Fitting an antibody to an acidic patch on a bacterial monooxygenase

A surface crowded with carboxylates is comfortable in water, so a binder must compensate for the water it displaces while also fitting the tyrosines and prolines between the charges. This site on a gammaproteobacterial antibiotic biosynthesis monooxygenase poses that problem to an antibody Fv.

Target: MIAREWKARCPMAKKEGFIAYLYETGVKDTSATEGFKGAQIFGREVDELTFEVTLITYWPTRESIVAFAGQDIEVAKLYPEDDDYELDPDTFVRHYDVIENHWV

Starting antibody: VH: QVQLVQSGAEVKKPGASVKVSCKASGYTFTDYSIHWVRQAPGQGLEWMGRITLLLGLTKYAPRLQDRVTMTRDTSTSTVYMELSSLRSEDTAVYYCARFGRKGGEKDAYWGQGTTVTVSS VL: DVVMTQSPLSLPVTLGQPASISCKSSQSLLQSNYVSDLNWFQQRPGQSPRRLIYEISNRDSGVPDRFSGSGSGTDFTLKISRVEAEDVGVYYCMQRNYAGATFGQGTRLEIK

This is the structural model for those sequences.
Amino acid sequence: MIAREWKARCPMAKKEGFIAYLYETGVKDTSATEGFKGAQIFGREVDELTFEVTLITYWPTRESIVAFAGQDIEVAKLYPEDDDYELDPDTFVRHYDVIENHWV
Amino acid sequence: QVQLVQSGAEVKKPGASVKVSCKASGYTFTDYSIHWVRQAPGQGLEWMGRITLLLGLTKYAPRLQDRVTMTRDTSTSTVYMELSSLRSEDTAVYYCARFGRKGGEKDAYWGQGTTVTVSS
Amino acid sequence: DVVMTQSPLSLPVTLGQPASISCKSSQSLLQSNYVSDLNWFQQRPGQSPRRLIYEISNRDSGVPDRFSGSGSGTDFTLKISRVEAEDVGVYYCMQRNYAGATFGQGTRLEIK
């Protein structure tokens, strides 16, 4: 199983709107791709002005990620609307082999 | 109701500048960008640029970037578009628009338009 | 600059019949780092424009389902399955993937 990590920062004032936006774009649209196994959205307040999110998506194979992101899987798939959130998105993403997965 | 209300018609001479206002109401002003689009008589639509409203970040059409300036006043919920060094081909109706966004309201809203006439 | 080319520029249609408008981009929208955001706008006579479609195929709220968008890469299409009298106006495509945004030159739809 492969974890795909993407991060972005937005102004704190846009936090709620951005979380809703990210669910619709990064989770809902992604979940329609065959092979998608799940997603997590993490958030933290970096400082009083800046909110950071981390989107983790889970995939069984590299090929299933190619179906979502295209051949260059390390390039982030962005939306033109990201600018409306005054977003500072990562343009590249990281992939991790899931070595251990323990849930309750 | 979401409304975008623009300033009135203007008549200008070549070489002058024009500043059109767009007052937003019915929503949280800083949640959406404002786009400016113009339409010359009998012609199609031309995108001029957009401004984000919390940070005031701008993006302009390359053909206009040397002459167009967009600003906002969050205290009055008003966006401004200024076009300098006017030419007769700048005669047009100028629209402000709020496009929709994912995770929010998806509908687009347009101002009523502002006619700018540039004549000698 | 990205150029959006529409055809036909004038489209007379019989009431109740289908209509189809083509939009071609000078650059593929698949080559950007962004999801392809090809939009369609309607401008009725004497009115401000109205967006119909965003991201190729998604209708705005209140847009009838007789409007549909399709396409990929450089070739995009707006279809009206049954033209109604209220559909008279000018239709514009707009790309949002490169250098802000670019409109096509417009297609005038008229009832014959």
């Amino acid at each position: 199983m492969i974890a795909r990590e993407w991060k972005a920062r937005c102004p704190m004032a846009k936090k709620e709107g951005f979380i809703a936006y990210l669910y619709e774009t990064g989770v809902k649209d992604t979940s329609a791709t065959e092979g998608f196994k799940g997603a997590q959205i993490f958030g933290r307040e970096v400082d009083e002005l800046t909110f950071e999110v981390t989107l983790i998506t889970y995939w069984p194979t590299r090929e299933s990620i190619v179906a979502f992101a295209g051949q260059d899987i390390e390039v982030a798939k962005l939306y033109p609307e990201d600018d409306d959130y005054e977003l500072d998105p990562d343009t590249f993403v990281r992939h991790y082999d899931v070595i251990e997965n323990h849930w309750v | 109701q979401v409304q975008l209300v623009q300033s009135g018609a203007e008549v200008k001479k070549p070489g002058a500048s024009v500043k059109v206002s767009c007052k937003a109401s019915g929503y949280t002003f800083t949640d959406y960008s404002i786009h400016w689009v113009r339409q010359a008589p009998g012609q199609g639509l031309e995108w001029m640029g957009r401004i984000t409203l919390l940070l005031g970040l701008t993006k302009y059409a390359p053909r206009l970037q040397d002459r167009v300036t967009m600003t906002r006043d969050t205290s009055t919920s008003t966006v401004y578009m200024e076009l300098s060094s006017l030419r007769s081909e700048d005669t047009a109706v100028y629209y402000c628009a709020r496009f929709g966004r994912k995770g929010g309201e998806k509908d687009a809203y347009w101002g009523q338009g502002t006619t700018v006439t540039v004549s000698s | 600059d990205v150029v959006m080319t529409q055809s036909p520029l004038s489209l007379p249609v019989t009431l109740g019949q289908p209509a189809s408008i083509s939009c071609k981009s000078s650059q593929s929208l698949l080559q950007s780092n962004y999801v392809s955001d090809l939009n369609w706008f309607q401008q009725r006579p004497g009115q401000s424009p109205r967006r119909l479609i965003y991201e190729i195929s998604n209708r705005d709220s209140g847009v009838p389902d007789r409007f549909s968008g399709s396409g990929s890469g450089t070739d995009f299409t707006l279809k009206i399955s049954r033209v109604e009298a209220e559909d008279v106006g000018v239709y514009y495509c707009m790309q949002r993937n490169y250098a802000g945004a670019t409109f096509g030159q417009g297609t005038r739809l008229e009832i014959k």

HC and LC mark the antibody's heavy and light chains, each numbered sequentially; residues without a chain label belong to the target. All structures and binding changes here are computed predictions, not laboratory observations. Each round is compared with the parent sequence, the best design so far.

What follows from changing HC Ala108 to Asp in CDR-H3 and LC Asn58 to Lys in CDR-L2? The pair is predicted to be helpful and is kept. Neither original residue has a steady target contact, nor does HC Asp108, but LC Lys58 forms a salt bridge with Asp29. That bridge may explain the gain, although neither change is tested alone.

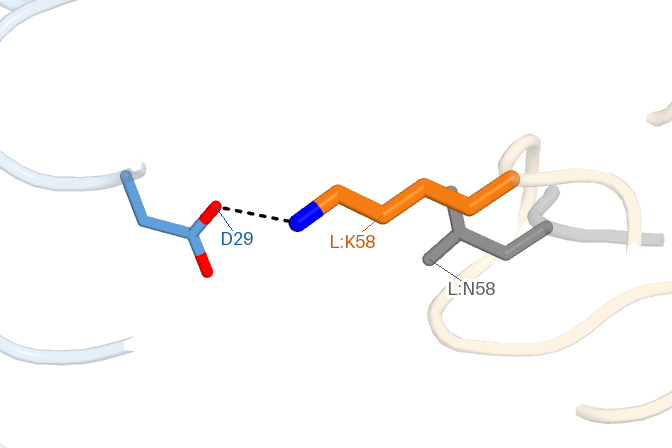
LC Asn58 to Lys beside Asp29, with the old side chain gray, the new one orange and the target blue. These views use one predicted model apiece and draw its polar contacts as dashes; the text goes by what most predictions agree on, which may be fewer bonds.

How do HC Arg50 to Lys, HC Lys102 to Arg, HC Asp107 to Glu and LC Leu30 to Asp fare? They come out ahead in the prediction, and all enter the parent sequence. In CDR-H3, HC Arg102 rests against Glu24 and Thr25 as the lysine did, but trades other contacts for an Asp29 salt bridge and a hydrogen bond to Glu24's backbone. Its broad guanidinium plausibly suits both partners. HC Lys50 bridges Asp83 but no longer Asp84, and the other two positions make no lasting contact.

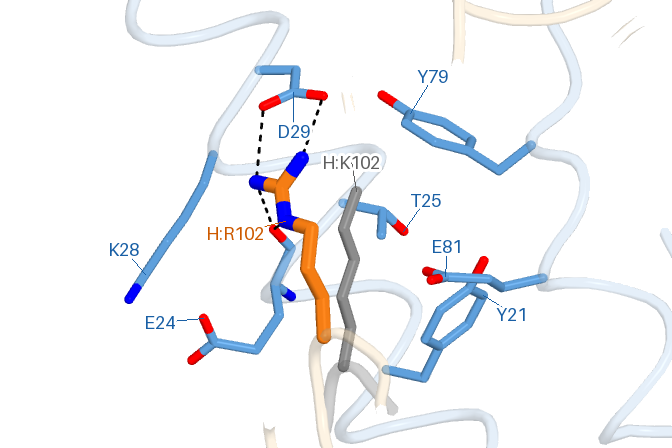
HC Lys102 to Arg near Glu24, Thr25 and Asp29.

What about HC Lys50 to Arg, HC Leu57 to Glu, HC Gly100 to Ser and LC Val35 to Pro? This variant is predicted to bind far worse and is dropped. In CDR-L1, LC Val35 lies against Lys77 and Tyr79 and shares a backbone hydrogen bond with Leu78. Those contacts vanish and the antibody shifts, perhaps because proline lacks a backbone NH and constrains the loop.

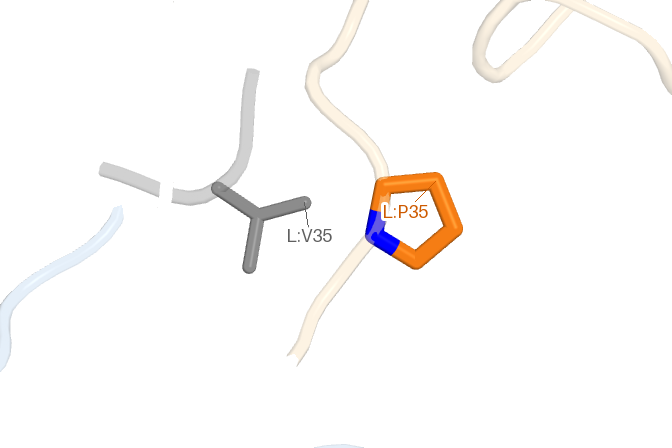
LC Val35 to Pro, with the two designs overlaid.

Does CDR-H2 benefit from HC Leu55 to Met with HC Gly56 to Asn? The pair is predicted to be harmful and is set aside. Methionine keeps leucine's contacts with Pro11 and Glu86, while asparagine, like glycine, only grazes Glu86. These contacts do not explain the loss.

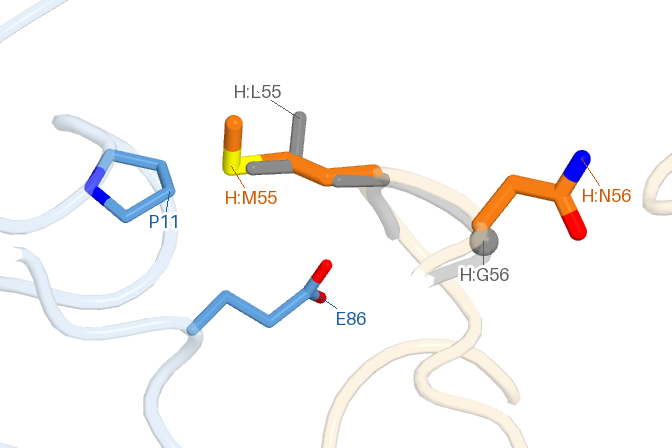
HC Leu55 to Met and HC Gly56 to Asn beside Pro11 and Glu86.

What does HC Thr52 to Tyr do in the same loop? It comes out far behind in the prediction, so threonine stays. Threonine nestles against Glu86 and hydrogen bonds to it, whereas the tyrosine variant cannot be placed reliably. The ring is probably too large for this spot.

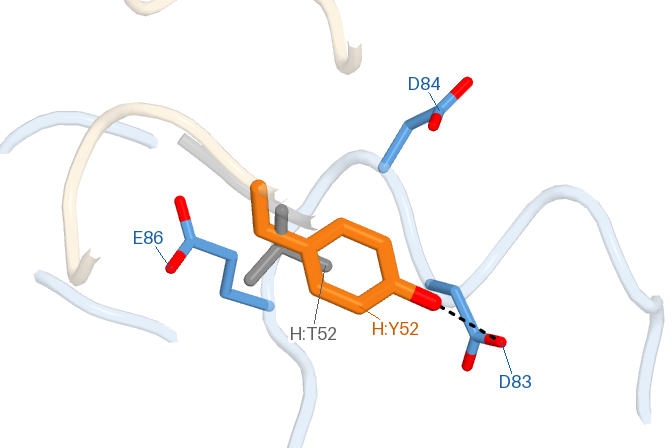
HC Thr52 to Tyr near Asp83, Asp84 and Glu86.

How does CDR-H1 respond to HC Ser33 to Leu? The change is predicted to be harmless but brings no gain and is not kept. Leucine preserves the backbone hydrogen bond to Asp84 and replaces serine's side-chain bond with packing against Asp83 and Asp84, apparently an even trade.

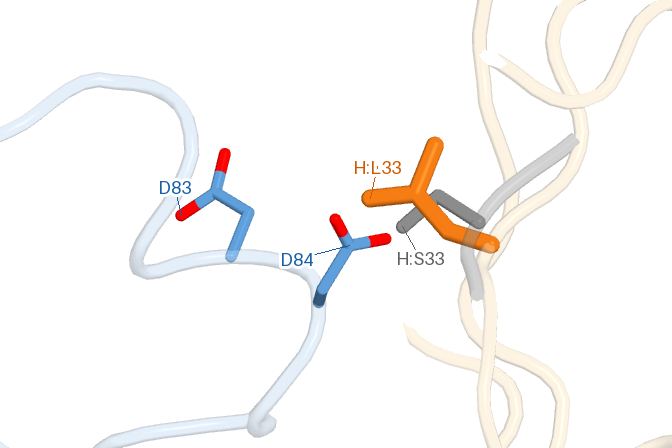
HC Ser33 to Leu beside Asp83 and Asp84.

What comes of HC Leu53 to Lys with HC Arg101 to Lys? Predicted binding is far worse, and the parent sequence stands. HC Leu53 merely brushes Glu86, but HC Arg101 in CDR-H3 lies against Glu81, bridges Asp84 and hydrogen bonds to Tyr85. Lysine may be unable to sustain that network, though the variant has no dependable structure to show which change matters.

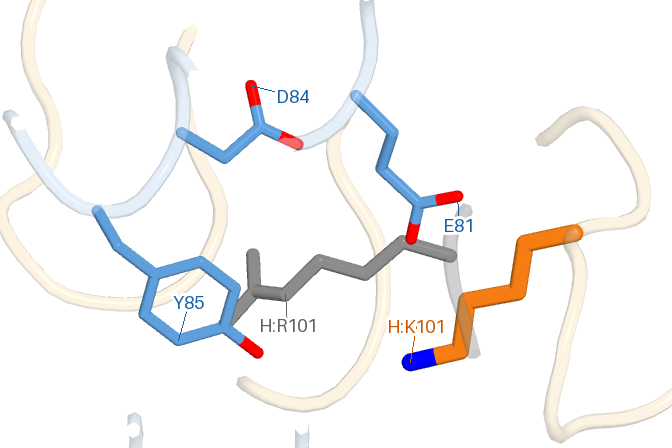
HC Arg101 to Lys among Glu81, Asp84 and Tyr85.

Where do HC Ser33 to Ala, HC Lys50 to Arg, HC Leu55 to Arg and LC Tyr34 to Asp lead? They come out behind in the prediction and are discarded. HC Arg55 gains a salt bridge with Glu86, but the LC Tyr34 ring no longer covers Leu78, Tyr79 and Pro80, and CDR-H3 loses its bridges to Asp29 and Asp84. The losses seem to outweigh the gains.

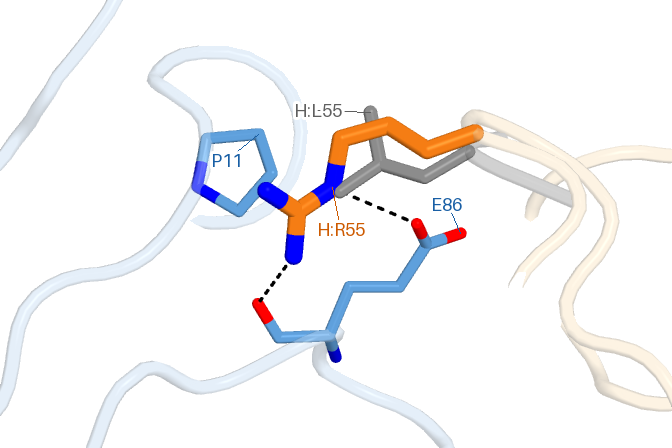
HC Leu55 to Arg beside Pro11 and Glu86.

What happens with HC Thr52 to Gly, HC Gly100 to Val, HC Arg102 to Glu and LC Tyr34 to Glu? The set is predicted to be very harmful and is dropped. It removes side chains that engage Glu86, Asp29 and Leu78 through Pro80, and adds negative charge facing an acidic surface. No trustworthy complex emerges, so the cause remains uncertain.

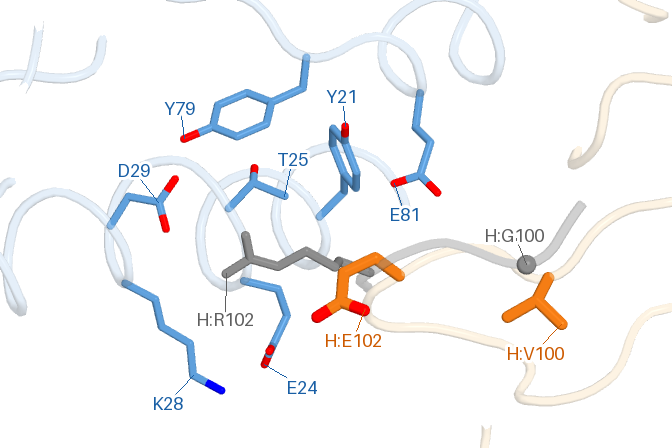
HC Arg102 to Glu and HC Gly100 to Val near Glu24, Asp29 and Glu81.

How do HC Leu54 to His and LC Glu55 to Asn compare? The variant is predicted to bind worse and is not retained. Asparagine removes a CDR-L2 negative charge near Asp29 and Glu81, which ought to ease repulsion. In CDR-H2, however, histidine keeps Pro11 but loses leucine's packing against Lys14, possibly the greater effect.

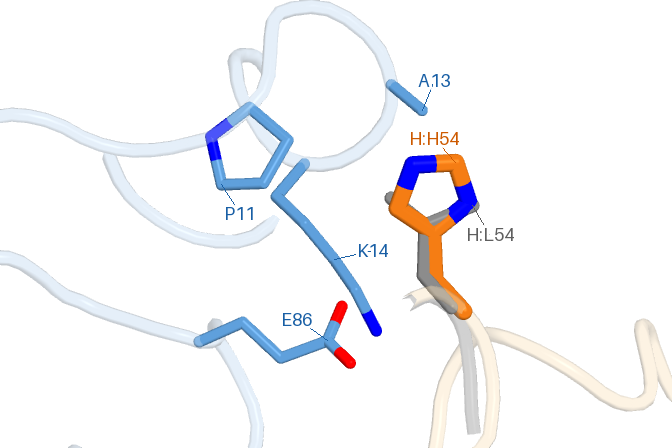
HC Leu54 to His near Pro11, Lys14 and Glu86.

What of HC Leu55 to His, HC Gly100 to Gln, HC Arg101 to Tyr and HC Gly103 to Pro? Together they are predicted to be harmful, and none is kept. Tyrosine and proline both settle against Tyr21, but HC Arg101's bonds to Asp84 and Tyr85 disappear, and HC Arg102 lets go of Glu24. Added packing seems a poor substitute for those polar contacts.

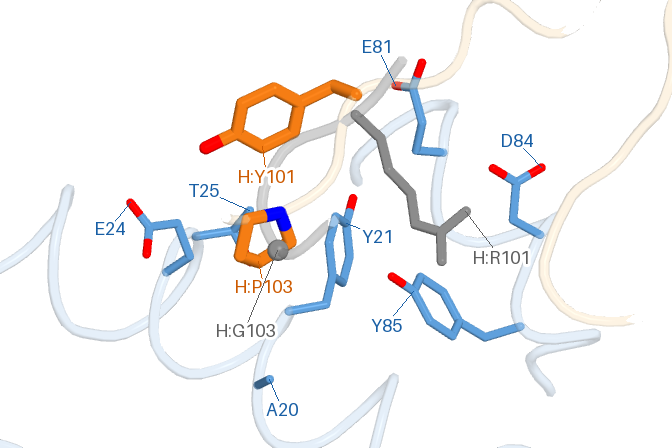
HC Arg101 to Tyr and HC Gly103 to Pro near Tyr21, Glu24 and Glu81.

What does HC Leu55 to Arg do alone? It is predicted to bind better and joins the parent sequence. Arginine gives up Pro11 but keeps leucine's hold on Glu86, adding a salt bridge to its carboxylate and a hydrogen bond to its backbone. This suggests that the earlier combination containing it suffered from the accompanying changes.

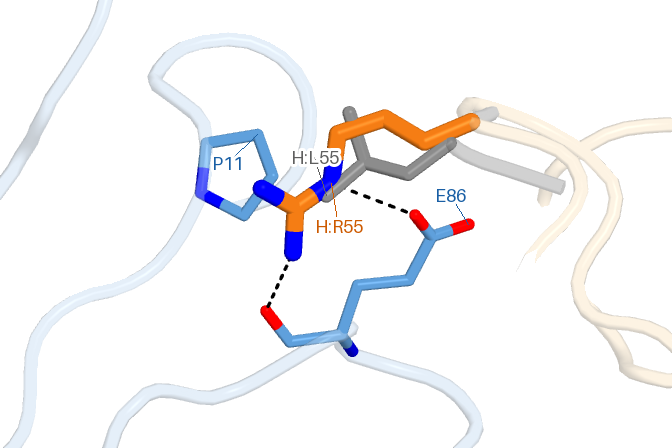
HC Leu55 to Arg with Pro11 and Glu86.

How do HC Thr52 to His, HC Leu57 to Asn, HC Arg101 to Tyr and HC Arg102 to Asn perform? They fall far behind in the prediction and are set aside. The threonine at Glu86 and the arginines bridging Asp84 and Asp29 go together, and the antibody finds no convincing placement. Any of those losses could contribute.

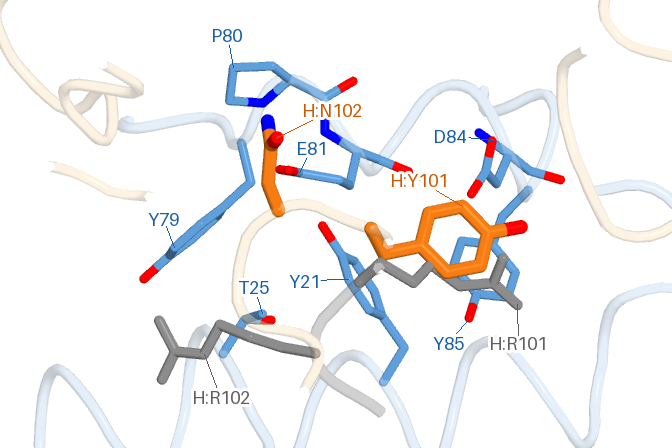
HC Arg102 to Asn and HC Arg101 to Tyr, overlaid on the parent complex near Tyr21, Glu81 and Asp84.

What results from HC Ser33 to Ala, HC Lys50 to Arg, HC Leu57 to Glu and HC Gly100 to Ser? Predicted binding is worse, leaving the parent sequence unchanged. Alanine loses serine's hydrogen bonds to Asp84, the bridge from HC position 50 moves from Asp83 to Asp84, and HC Arg55 loses its Glu86 bridge. Since leucine is tolerated at HC position 33, the missing hydroxyl alone is an unlikely explanation.

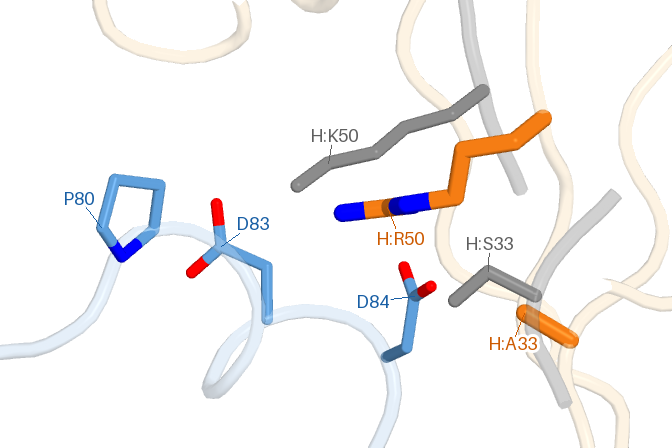
HC Lys50 to Arg and HC Ser33 to Ala near Asp83 and Asp84.

What is the effect of HC Lys50 to Met, HC Arg55 to Asn, LC Asn33 to Ile and LC Arg96 to Leu? The combination is predicted to be strongly harmful and is dropped. Isoleucine preserves the contacts with Val75 and Leu78. The other replacements still touch the target but forfeit salt bridges to Asp83, Glu86 and Glu81, making lost charge the likely cause.

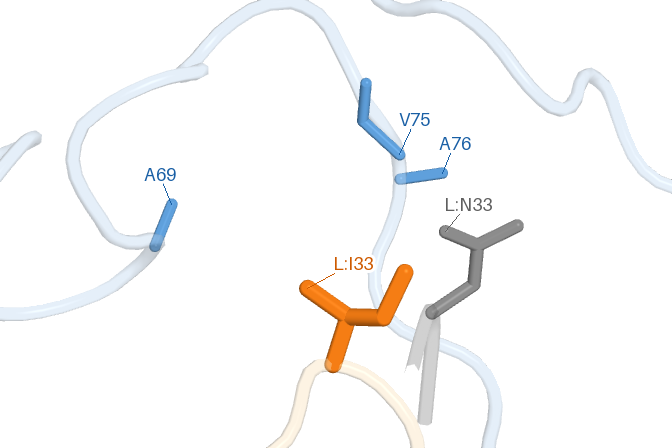
LC Asn33 to Ile near Ala69, Val75 and Ala76.

How do HC Arg55 to Leu, HC Arg102 to Glu, LC Tyr34 to Val and LC Val35 to Lys turn out? They come out far behind in the prediction and are not kept. The Glu86 bridge goes, HC Glu102 sits beside the similarly charged Glu24, and LC Val34 reaches only Pro80. A new bridge from LC Lys35 to Asp29 apparently cannot compensate.

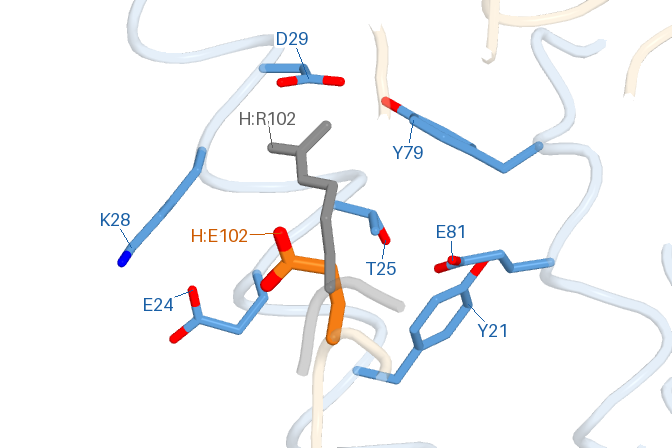
HC Arg102 to Glu near Glu24, Thr25 and Asp29.

The best design overall carries HC Lys50, Arg55, Arg102, Glu107 and Asp108 with LC Asp30 and Lys58, and is predicted to bind far better than the start.

Its sequence: VH: QVQLVQSGAEVKKPGASVKVSCKASGYTFTDYSIHWVRQAPGQGLEWMGKITLLRGLTKYAPRLQDRVTMTRDTSTSTVYMELSSLRSEDTAVYYCARFGRRGGEKEDYWGQGTTVTVSS VL: DVVMTQSPLSLPVTLGQPASISCKSSQSLDQSNYVSDLNWFQQRPGQSPRRLIYEISKRDSGVPDRFSGSGSGTDFTLKISRVEAEDVGVYYCMQRNYAGATFGQGTRLEIK

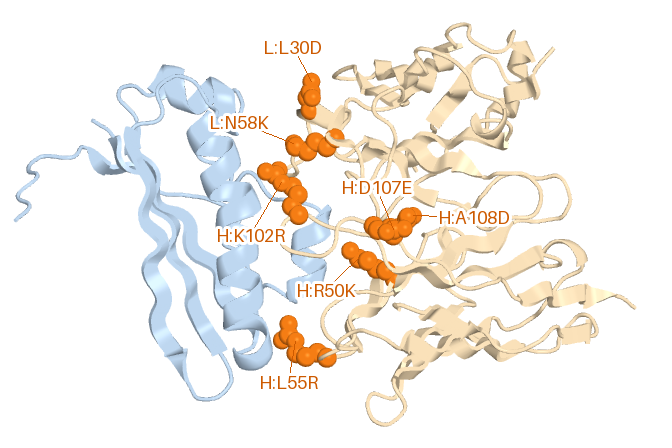
The whole complex, with the target pale blue, the antibody pale orange and side chains that differ from the start as orange spheres.

The predictions favor positive side chains matched to particular carboxylates: HC Lys50 to Asp83, HC Arg55 to Glu86, HC Arg101 to Asp84, HC Arg102 to Asp29 and LC Arg96 to Glu81. Among these, only HC Arg55 has its benefit isolated. They also favor a small hydrogen-bonding side chain at HC Thr52, nonpolar packing from HC Leu54, and the LC Tyr34 ring over Leu78 through Pro80, flanked by backbone bonds from LC Asn33 and LC Val35. They weigh against bulk at HC position 52 and, on the evidence of combined changes, against proline at LC position 35, acids at HC position 102 or LC position 34, and trading salt bridges for packing alone.